The target is a deazaflavin-dependent oxidoreductase of the nitroreductase family, from Actinomycetes; the sequence may be a single domain of it. Everything below about poses, contacts and rankings is computed, and no assay stands behind it.

Target sequence: MSFNEQVITEFRANGGRVESAAGFGSNLVLIHSRGAQTGRERVNPALALRDGDGWLVIGSAKGAPKHPGWVFNLRADPDAEIEVPGAAGVERVAVTAAELTGSEHERAFARFVERSPAFATYQSRAGRTLPVIRFTPRPGPATPDLRP

The binder is a 93-residue miniprotein made of three helices. It serves as the first template, and it is replaced whenever a variant is predicted to beat it.

Starting binder sequence: QEDLFDELEDLWDEFLSAYEFFSFNLGDENPNSSDLKKFLKILEELLERFEEIYDEFMKSTNSKDLKEYVKESREIIKRFLKIAMKEFRKKLK

Modelled complex:
């Protein structure tokens, strides 16, 4: 069983809490994306910061120049889904991904560095700006008016 | 082939996630050495699997650009593992 499979299993079994693998508590989301080459669905746990009604994740290839996996998929199709901790267990949330730029990126990146100094190390090694993505909730399926 | 590239991308994504969790635990005021050791073992195993797929990928692909991309990913994984091992030893001292 892979590391991600173990984390995903615990996340889903414990209402979004992952204590045995990383001590992150409720600071994770599961990102659903689809592989560009095979179309395979991938589910990736990611450290997340709550940001108003949305969530921040930092997606980097950790210095890889060109092809971050799930970041690439979100850039190609920003309408995605995440699994998050909720009051009644894990919630699936339809979201729109937006890559932050300028001062918004700077502030969000600083928040990630406060949580883990490794992100400053990643930034130094990458030679490029590490992308920070904000997930904003979309209305659920019952929210759009389906009548003519 | 394309399947091998996707497998390397899966391993790349998984390594990055595990390294982030290792780094998060390393920054704790009182890091649990058992947890740090567990994550380090996972990083080592991911590198081993990456190397196995890497060799077959490099034999079977014609794309120079994909080869360079994967070579760079491999070097980053090896560098991050070295850093993780060094930091783990420091915390155990």
């Amino acid at each position: 069983m892979s590391f991600n499979e173990q984390v995903i299993t615990e996340f889903r079994a414990n209402g979004g809490r992952v204590e045995s693998a990383a001590g992150f508590g409720s600071n994770l989301v599961l990102i659903h994306s689809r592989g560009a080459q095979t179309g395979r669905e991938r589910v990736n746990p990611a450290l997340a910061l709550r940001d108003g009604d949305g969530w921040l994740v930092i997606g980097s290839a950790k210095g890889a120049p060109k092809h971050p996996g799930w970041v690439f998929n979100l850039r190609a199709d920003p309408d995605a889904e995440i699994e998050v901790p909720g009051a009644a267990g894990v919630e699936r949330v339809a979201v729109t991904a937006a890559e932050l730029t300028g001062s918004e990126h700077e502030r969000a990146f600083a928040r990630f560095v406060e949580r883990s100094p490794a992100f400053a190390t990643y930034q130094s090694r990458a030679g490029r700006t590490l992308p920070v993505i904000r997930f904003t909730p979309r209305p659920g399926p019952a929210t759009p008016d389906l009548r003519p | 082939q394309e399947d091998l590239f996707d497998e390397l991308e899966d391993l790349w994504d998984e390594f990055l996630s595990a390294y982030e969790f290792f780094s998060f635990n390393l920054g704790d005021e009182n890091p649990n050495s058992s947890d740090l050791k567990k994550f380090l073992k996972i990083l080592e195993e991911l590198l081993e699997r990456f190397e196995e797929i890497y060799d077959e990928f490099m034999k079977s692909t014609n794309s120079k650009d994909l080869k360079e991309y994967v070579k760079e990913s491999r070097e980053i994984i090896k560098r991050f593992l070295k850093i993780a091992m060094k930091e783990f030893r420091k915390k155990l001292k």

The site combines several surfaces. Target residues R40 and R42 lie on strands, and K62 and K66 on a nearby loop, so much of the site is positively charged. Target F3, F24, F119 and Y122 offer greasy and aromatic surface, while the loop around S20 to G23 and the stretch from P65 to W70 expose backbone that can hydrogen-bond. In the starting model, helix 1 of the binder makes most of the contacts. Its D6, D10 and D13 form salt bridges with target R42, its E20 pairs with target K62, and its F21 sits among target F3, V7, F24 and L28. Helices 2 and 3 add a few contacts at the edges.

Problem. Binder D10, on helix 1, forms salt bridges with target R40 and R42. What does D10Y do to the modelled interface?

Solution. The variant far outperforms the template in silico and becomes the new template. Y10 hydrogen-bonds to target N4 and to the backbone of V43, and its ring lies against N4 and R42. Binder E7 gains a salt bridge with R42, while D6 loses its own. A likely reason is that a large aromatic side chain with a polar end can use both the greasy and the polar surface here, and nearby acids still answer the arginine.

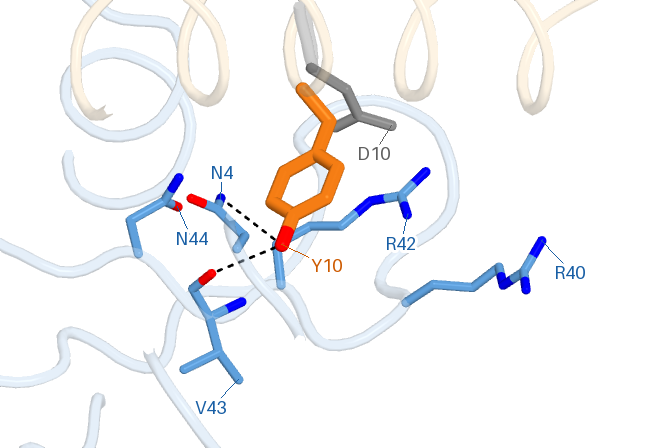
Close-up of D10Y, with the old side chain in gray, the new one in orange and target residues N4, R40, R42, V43 and N44 in blue. Dashes in these pictures mark polar contacts in a single prediction; a bond that most other predictions lack is treated as absent in the text.

Problem. Four mutations on helix 1 arrive together: E2R + F5L + D13F + L16T. In the template, E2 and F5 rest on target Q37. D13 touches P68 and G69 and hydrogen-bonds to the backbone of G69 and W70, and L16 lies against A61 and P68. How does the variant compare?

Solution. It is predicted to be severely harmful, and the template stays. The binder takes up a different pose, in which R2 and L5 have no lasting contact with the target, F13 meets K62 and T16 meets Y122. Phenylalanine's side chain cannot replace the hydrogen bonds of D13, which may contribute, but the four mutations cannot be judged separately.

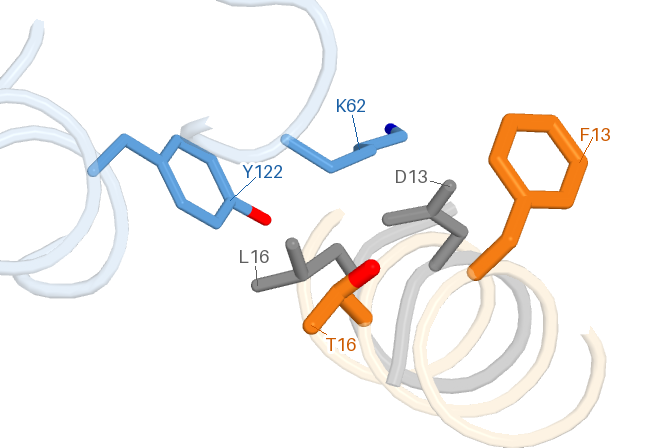
Close-up of D13F and L16T, with the old binder laid onto the new pose and target residues K62 and Y122 drawn.

Problem. Y10 now hydrogen-bonds to target N4 and to the backbone of V43, and packs against N4 and R42. What follows from Y10S?

Solution. This variant falls far behind the template in silico and is not carried forward. The prediction settles on no reliable placement, so no new contacts can be described. Serine keeps a hydroxyl but loses the ring, and is probably too small to fill the same space.

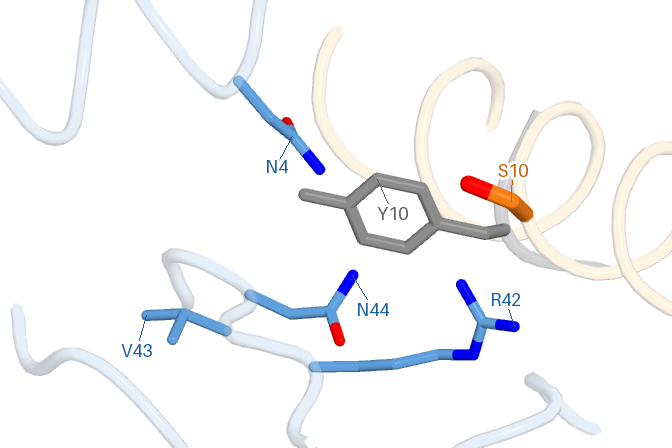
Close-up of Y10S, with target residues N4, R42, V43 and N44 drawn.

Problem. Consider F21I + L66F + L92T. Binder F21 is buried against target F3, V7, A21, F24, L28 and P45, while L66 and L92, both on helix 3, have no steady contact with the target. Does the interface tolerate the set?

Solution. The set is predicted to be very harmful, and the template is kept. Again the model gives no trustworthy pose. Isoleucine is smaller than phenylalanine and would fill less of the pocket, but the helix 3 mutations could equally disturb the binder itself. The variant does not separate these possibilities.

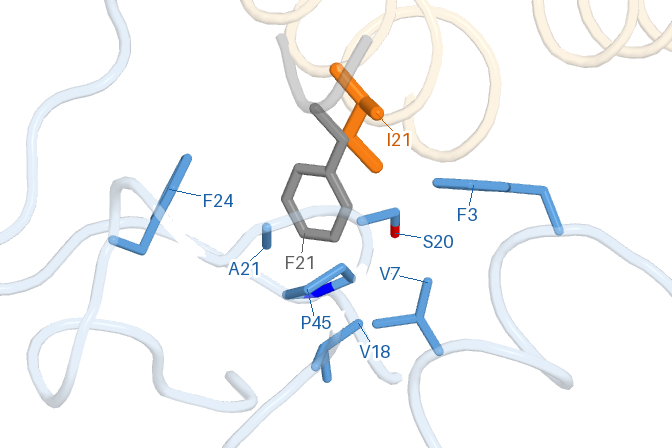
Close-up of F21I, with the variant laid onto the earlier design's pose and target residues F3, V7, V18, S20, A21, F24 and P45 drawn.

Problem. The next variant is E7V + Y10M + E20Y, all on helix 1. E7 forms a salt bridge with target R42, Y10 makes the contacts already described, and E20 rests on target F24. What is the combined effect?

Solution. The combination underperforms by a wide margin in silico, so the template does not change. No dependable pose emerges. Two acids disappear from a binder facing a positively charged surface, which plausibly weakens the predicted attraction, though Y10M may matter as much.

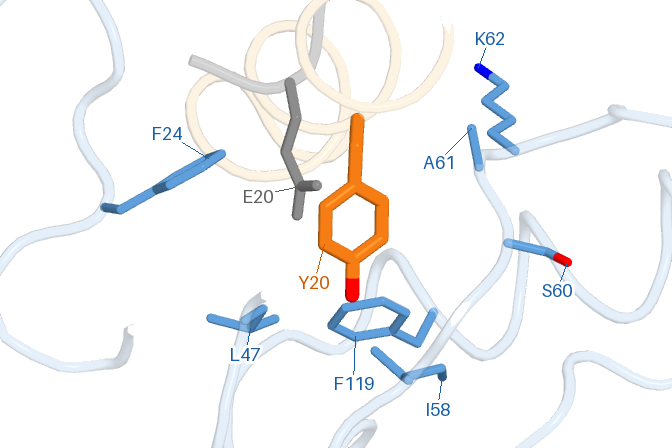
Close-up of E20Y, with target residues F24, L47, I58, S60, A61, K62 and F119 drawn.

Problem. Near the start of helix 1, binder F5 lies against target Q37. How does F5D fare on its own?

Solution. It is predicted to be strongly harmful, and F5 remains in the template. D5 finds no steady partner on the target. Elsewhere, E2 loses Q37, E7 loses its salt bridge with R42 and E9 loses its salt bridge with K66; only binder F39 gains a contact, with F3. A short charged side chain is probably a poor substitute for a ring that covers Q37.

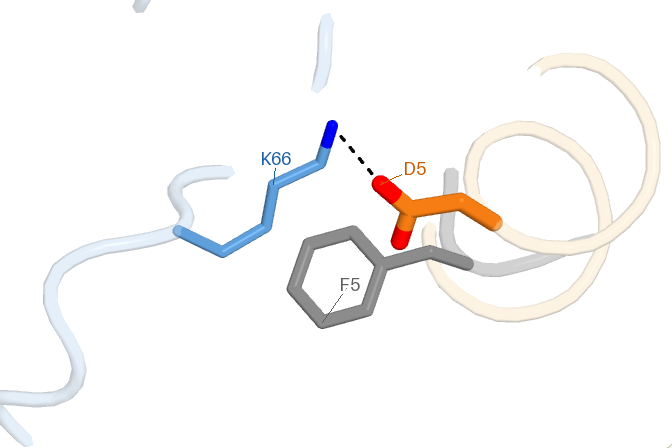
Close-up of F5D, with the old binder laid onto the new pose and target residue K66 drawn.

Problem. Binder S17, midway along helix 1, makes only marginal contact with target F3, N4 and P45. What does S17D change?

Solution. The variant is predicted to be harmful, though less drastically than F5D, and the template stands. On paper D17 is better connected, with hydrogen bonds to N4 and N44 and contact with N4 and P45. However, Y10 loses both its hydrogen bond to N4 and its packing there. That loss may outweigh the gain, but the contacts do not fully explain the result.

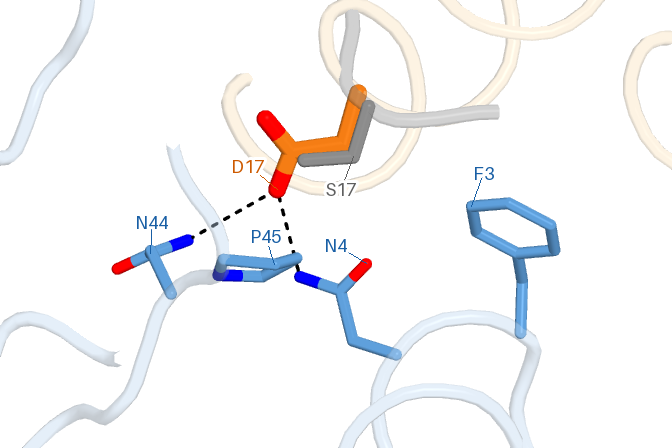
Close-up of S17D, with target residues F3, N4, N44 and P45 drawn.

Problem. Now take E2L + F5Y + F21I + F22L. Binder E2 and F5 touch target Q37, F21 fills its pocket around F3 and F24, and F22 rests on F3. Where does this variant rank?

Solution. It outperforms the template in silico, and all four mutations are carried forward. L2 and Y5 still cover Q37, L22 still meets F3, and I21 keeps F3, A21 and F24 while giving up V7, L28 and P45. D6 regains its salt bridge with R42, and S17 hydrogen-bonds to the backbone of P45. The swaps largely preserve the character of the contacts, and the renewed charge pair may help, but no single mutation can be credited. F21I is at least compatible with a good prediction in this setting.

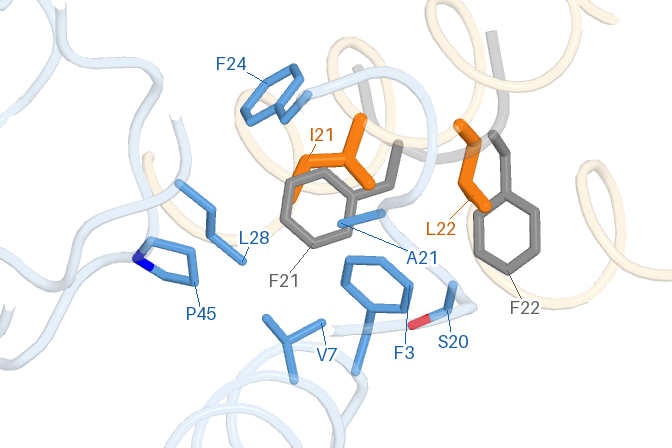
Close-up of F21I and F22L, with target residues F3, V7, S20, A21, F24, L28 and P45 drawn.

Problem. S23D + N25L + Y69D touches two helices. On helix 1, S23 hydrogen-bonds to target K62, and N25 hydrogen-bonds to the backbone of S20, A22 and G23 while packing on A21. On helix 3, Y69 lies against K66 and hydrogen-bonds to it through its own backbone. What is the result?

Solution. The variant is predicted to be very harmful and is set aside. D23 and D69 form salt bridges with K62 and K66, as their charge would suggest, yet L25 has no steady contact. Leucine's side chain cannot form the hydrogen bonds that N25 makes, which is a possible cause, but this variant alone does not prove it.

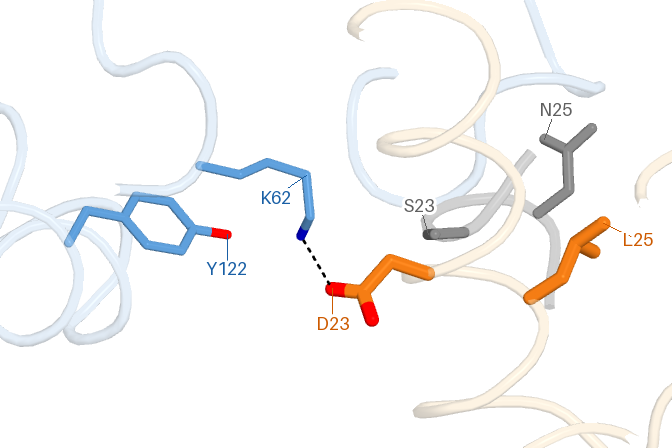
Close-up of N25L and S23D, with the old binder laid onto the new pose and target residues K62 and Y122 drawn.

Problem. What happens with N25L alone, on the same template?

Solution. The single mutation is also far worse in silico, and N25 stays. The prediction offers no reliable pose. N25L is therefore damaging by itself, most simply because a greasy side chain replaces one that hydrogen-bonds to exposed backbone.

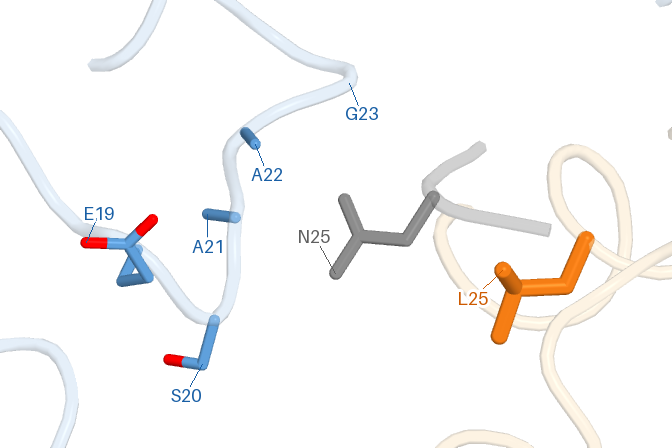
Close-up of N25L, with the variant laid onto the earlier design's pose and target residues E19, S20, A21, A22 and G23 drawn.

Problem. Binder A18, on helix 1, sits against target F3. Does A18V, a small step up in size, matter?

Solution. It matters a great deal: the variant ranks far below the template, which is retained. V18 still touches F3, but D6 loses its salt bridge with R42, Y10 its hydrogen bond to N4 and D13 its contact with P68. The extra bulk may shift the helix slightly at a close contact.

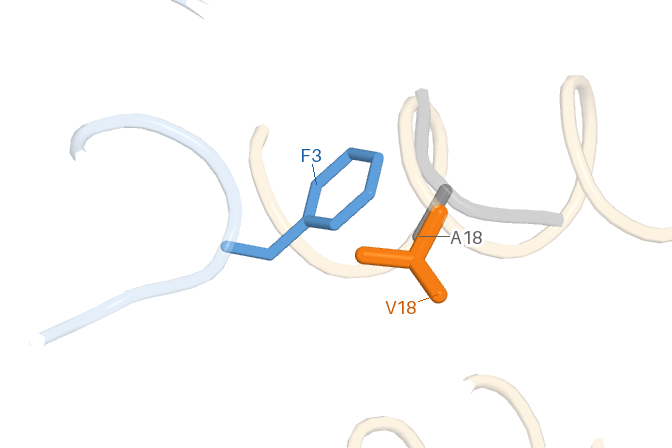
Close-up of A18V, with target residue F3 drawn.

Problem. W12Y + S23D + I42V comes next. Binder W12 packs on target A64, K66 and P68 and hydrogen-bonds to the backbone of H67. S23 hydrogen-bonds to K62, and I42, on helix 2, rests on F3. How does the trio score against the template?

Solution. The trio is predicted to be helpful, and it forms the new template. Y12 packs on K66 and hydrogen-bonds to its backbone, D23 makes a salt bridge with K62, and V42 stays on F3. E9 also pairs with K66. Added negative charge opposite the lysines is a reasonable explanation, although the three mutations are not separated.

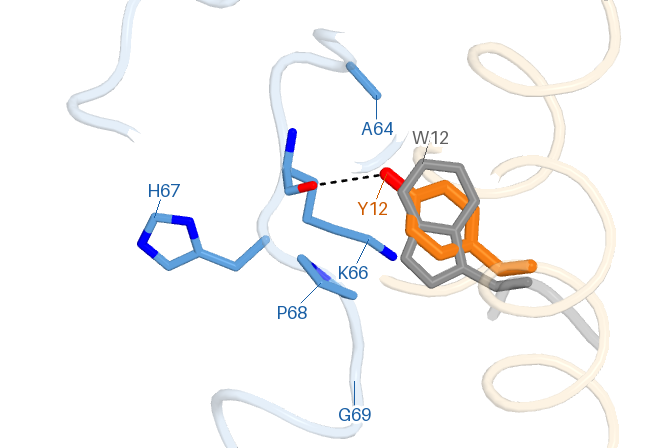
Close-up of W12Y, with target residues A64, K66, H67, P68 and G69 drawn.

Problem. The template has changed around N25, which still hydrogen-bonds to the backbone of target S20, A22 and G23. Is N25L received differently now?

Solution. No; it remains far worse in silico, and the template holds. This time there is a pose to inspect, with L25 resting on A22, while binder F24 loses its contact with F119. Greasy contact with A22 apparently does not make up for the missing hydrogen bonds.

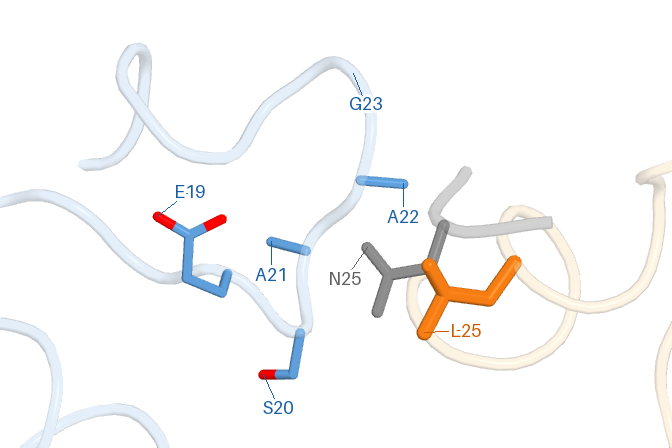
Close-up of N25L on the later template, with target residues E19, S20, A21, A22 and G23 drawn.

Problem. Binder F39, on helix 2, has no steady contact with the target in the template. What does F39M do?

Solution. It is predicted to be harmless, ranking about level, and the template is left as it is. M39 touches nothing on the target either. One greasy side chain replaces another away from the contacts, which fits the small effect.

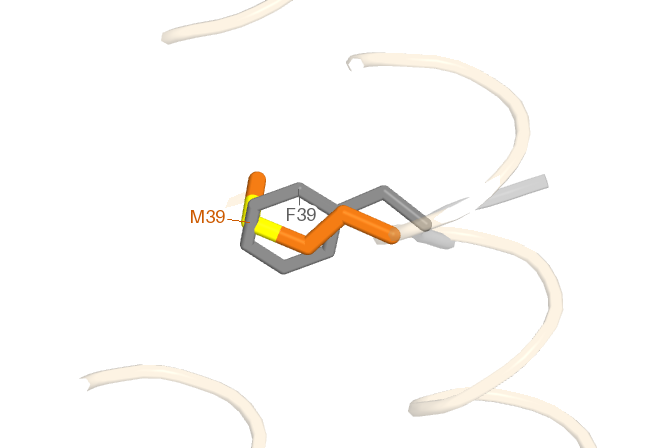
Close-up of F39M, where no target residue is close enough to be drawn.

Problem. In E7L + E9D + D23R + F80Y, three acidic positions change at once. E7 pairs with target R42, E9 with K66 and D23 with K62, while F80, on helix 3, packs on K62, G63, A64 and R125. What is the verdict?

Solution. The variant is predicted to be heavily harmful, and none of it is kept. L7 loses the target, D9 pairs with R42 instead of K66, and R23 brings positive charge close to K62 and R125. Y80 keeps K62 and A64 and adds hydrogen bonds to their backbone. Repulsion at R23 is a plausible contributor, but the blame cannot be divided.

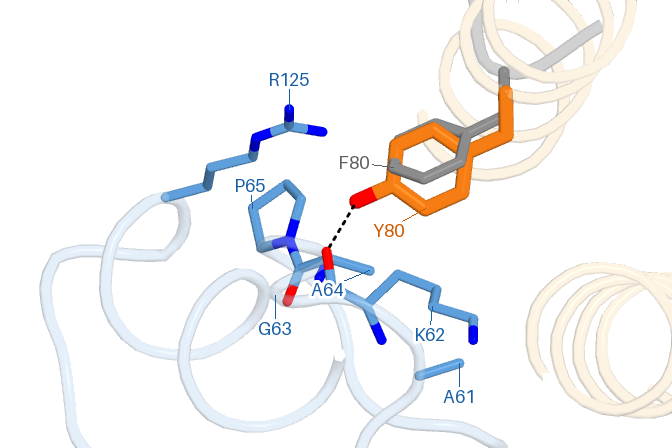
Close-up of F80Y, with target residues A61, K62, G63, A64, P65 and R125 drawn.

Problem. Binder F24, on helix 1, packs on target G23, F24, S116, A118, F119 and Y122. How does F24Y compare?

Solution. It performs about as well as the template in silico, so the template is not replaced. Y24 keeps G23, F24 and S116, loses the other three contacts and gains a hydrogen bond to R115. The aromatic ring is preserved, and the new polar contact may offset the lost packing.

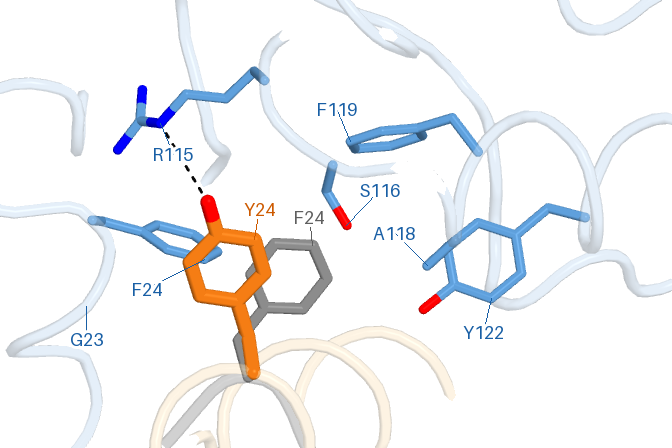
Close-up of F24Y, with target residues G23, F24, R115, S116, A118, F119 and Y122 drawn.

The best design overall is the template formed by W12Y + S23D + I42V, which also carries D10Y and E2L + F5Y + F21I + F22L. It is predicted to be far better than the starting binder, with a confidently modelled interface.

Final binder sequence: QLDLYDELEYLYDEFLSAYEILDFNLGDENPNSSDLKKFLKVLEELLERFEEIYDEFMKSTNSKDLKEYVKESREIIKRFLKIAMKEFRKKLK

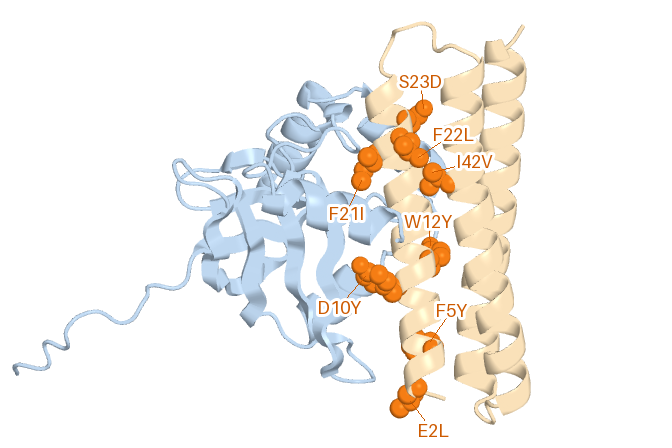
The whole final complex, with the target in pale blue, the binder in pale orange and the side chains that differ from the start as orange spheres.

What does this target want from a binder? The predictions favor a helix 1 that matches the site's charge, with D6 and E7 facing target R42, E9 facing K66, and E20 and D23 near K62. Replacing E7 or making position 23 positive appears only in failing combinations, so those warnings are tentative. Acids do not help everywhere, since F5D and S17D both rank worse.

Position 10 favors tyrosine: aspartate ranks far lower, serine fails alone and methionine fails in company. Position 5 favors an aromatic ring over Q37, and position 24 accepts phenylalanine or tyrosine against the target's aromatic patch. Position 25 needs a side chain that can hydrogen-bond to the loop backbone, as asparagine does; leucine fails there alone on two templates. Position 18 should stay small beside F3.

Position 21 suits a greasy side chain, and isoleucine works in one combination but not in another. Position 39, away from the target, accepts phenylalanine or methionine. Above all, the predictions advise against greasy residues where the target offers backbone to hydrogen-bond, and against extra bulk where the helix already sits close.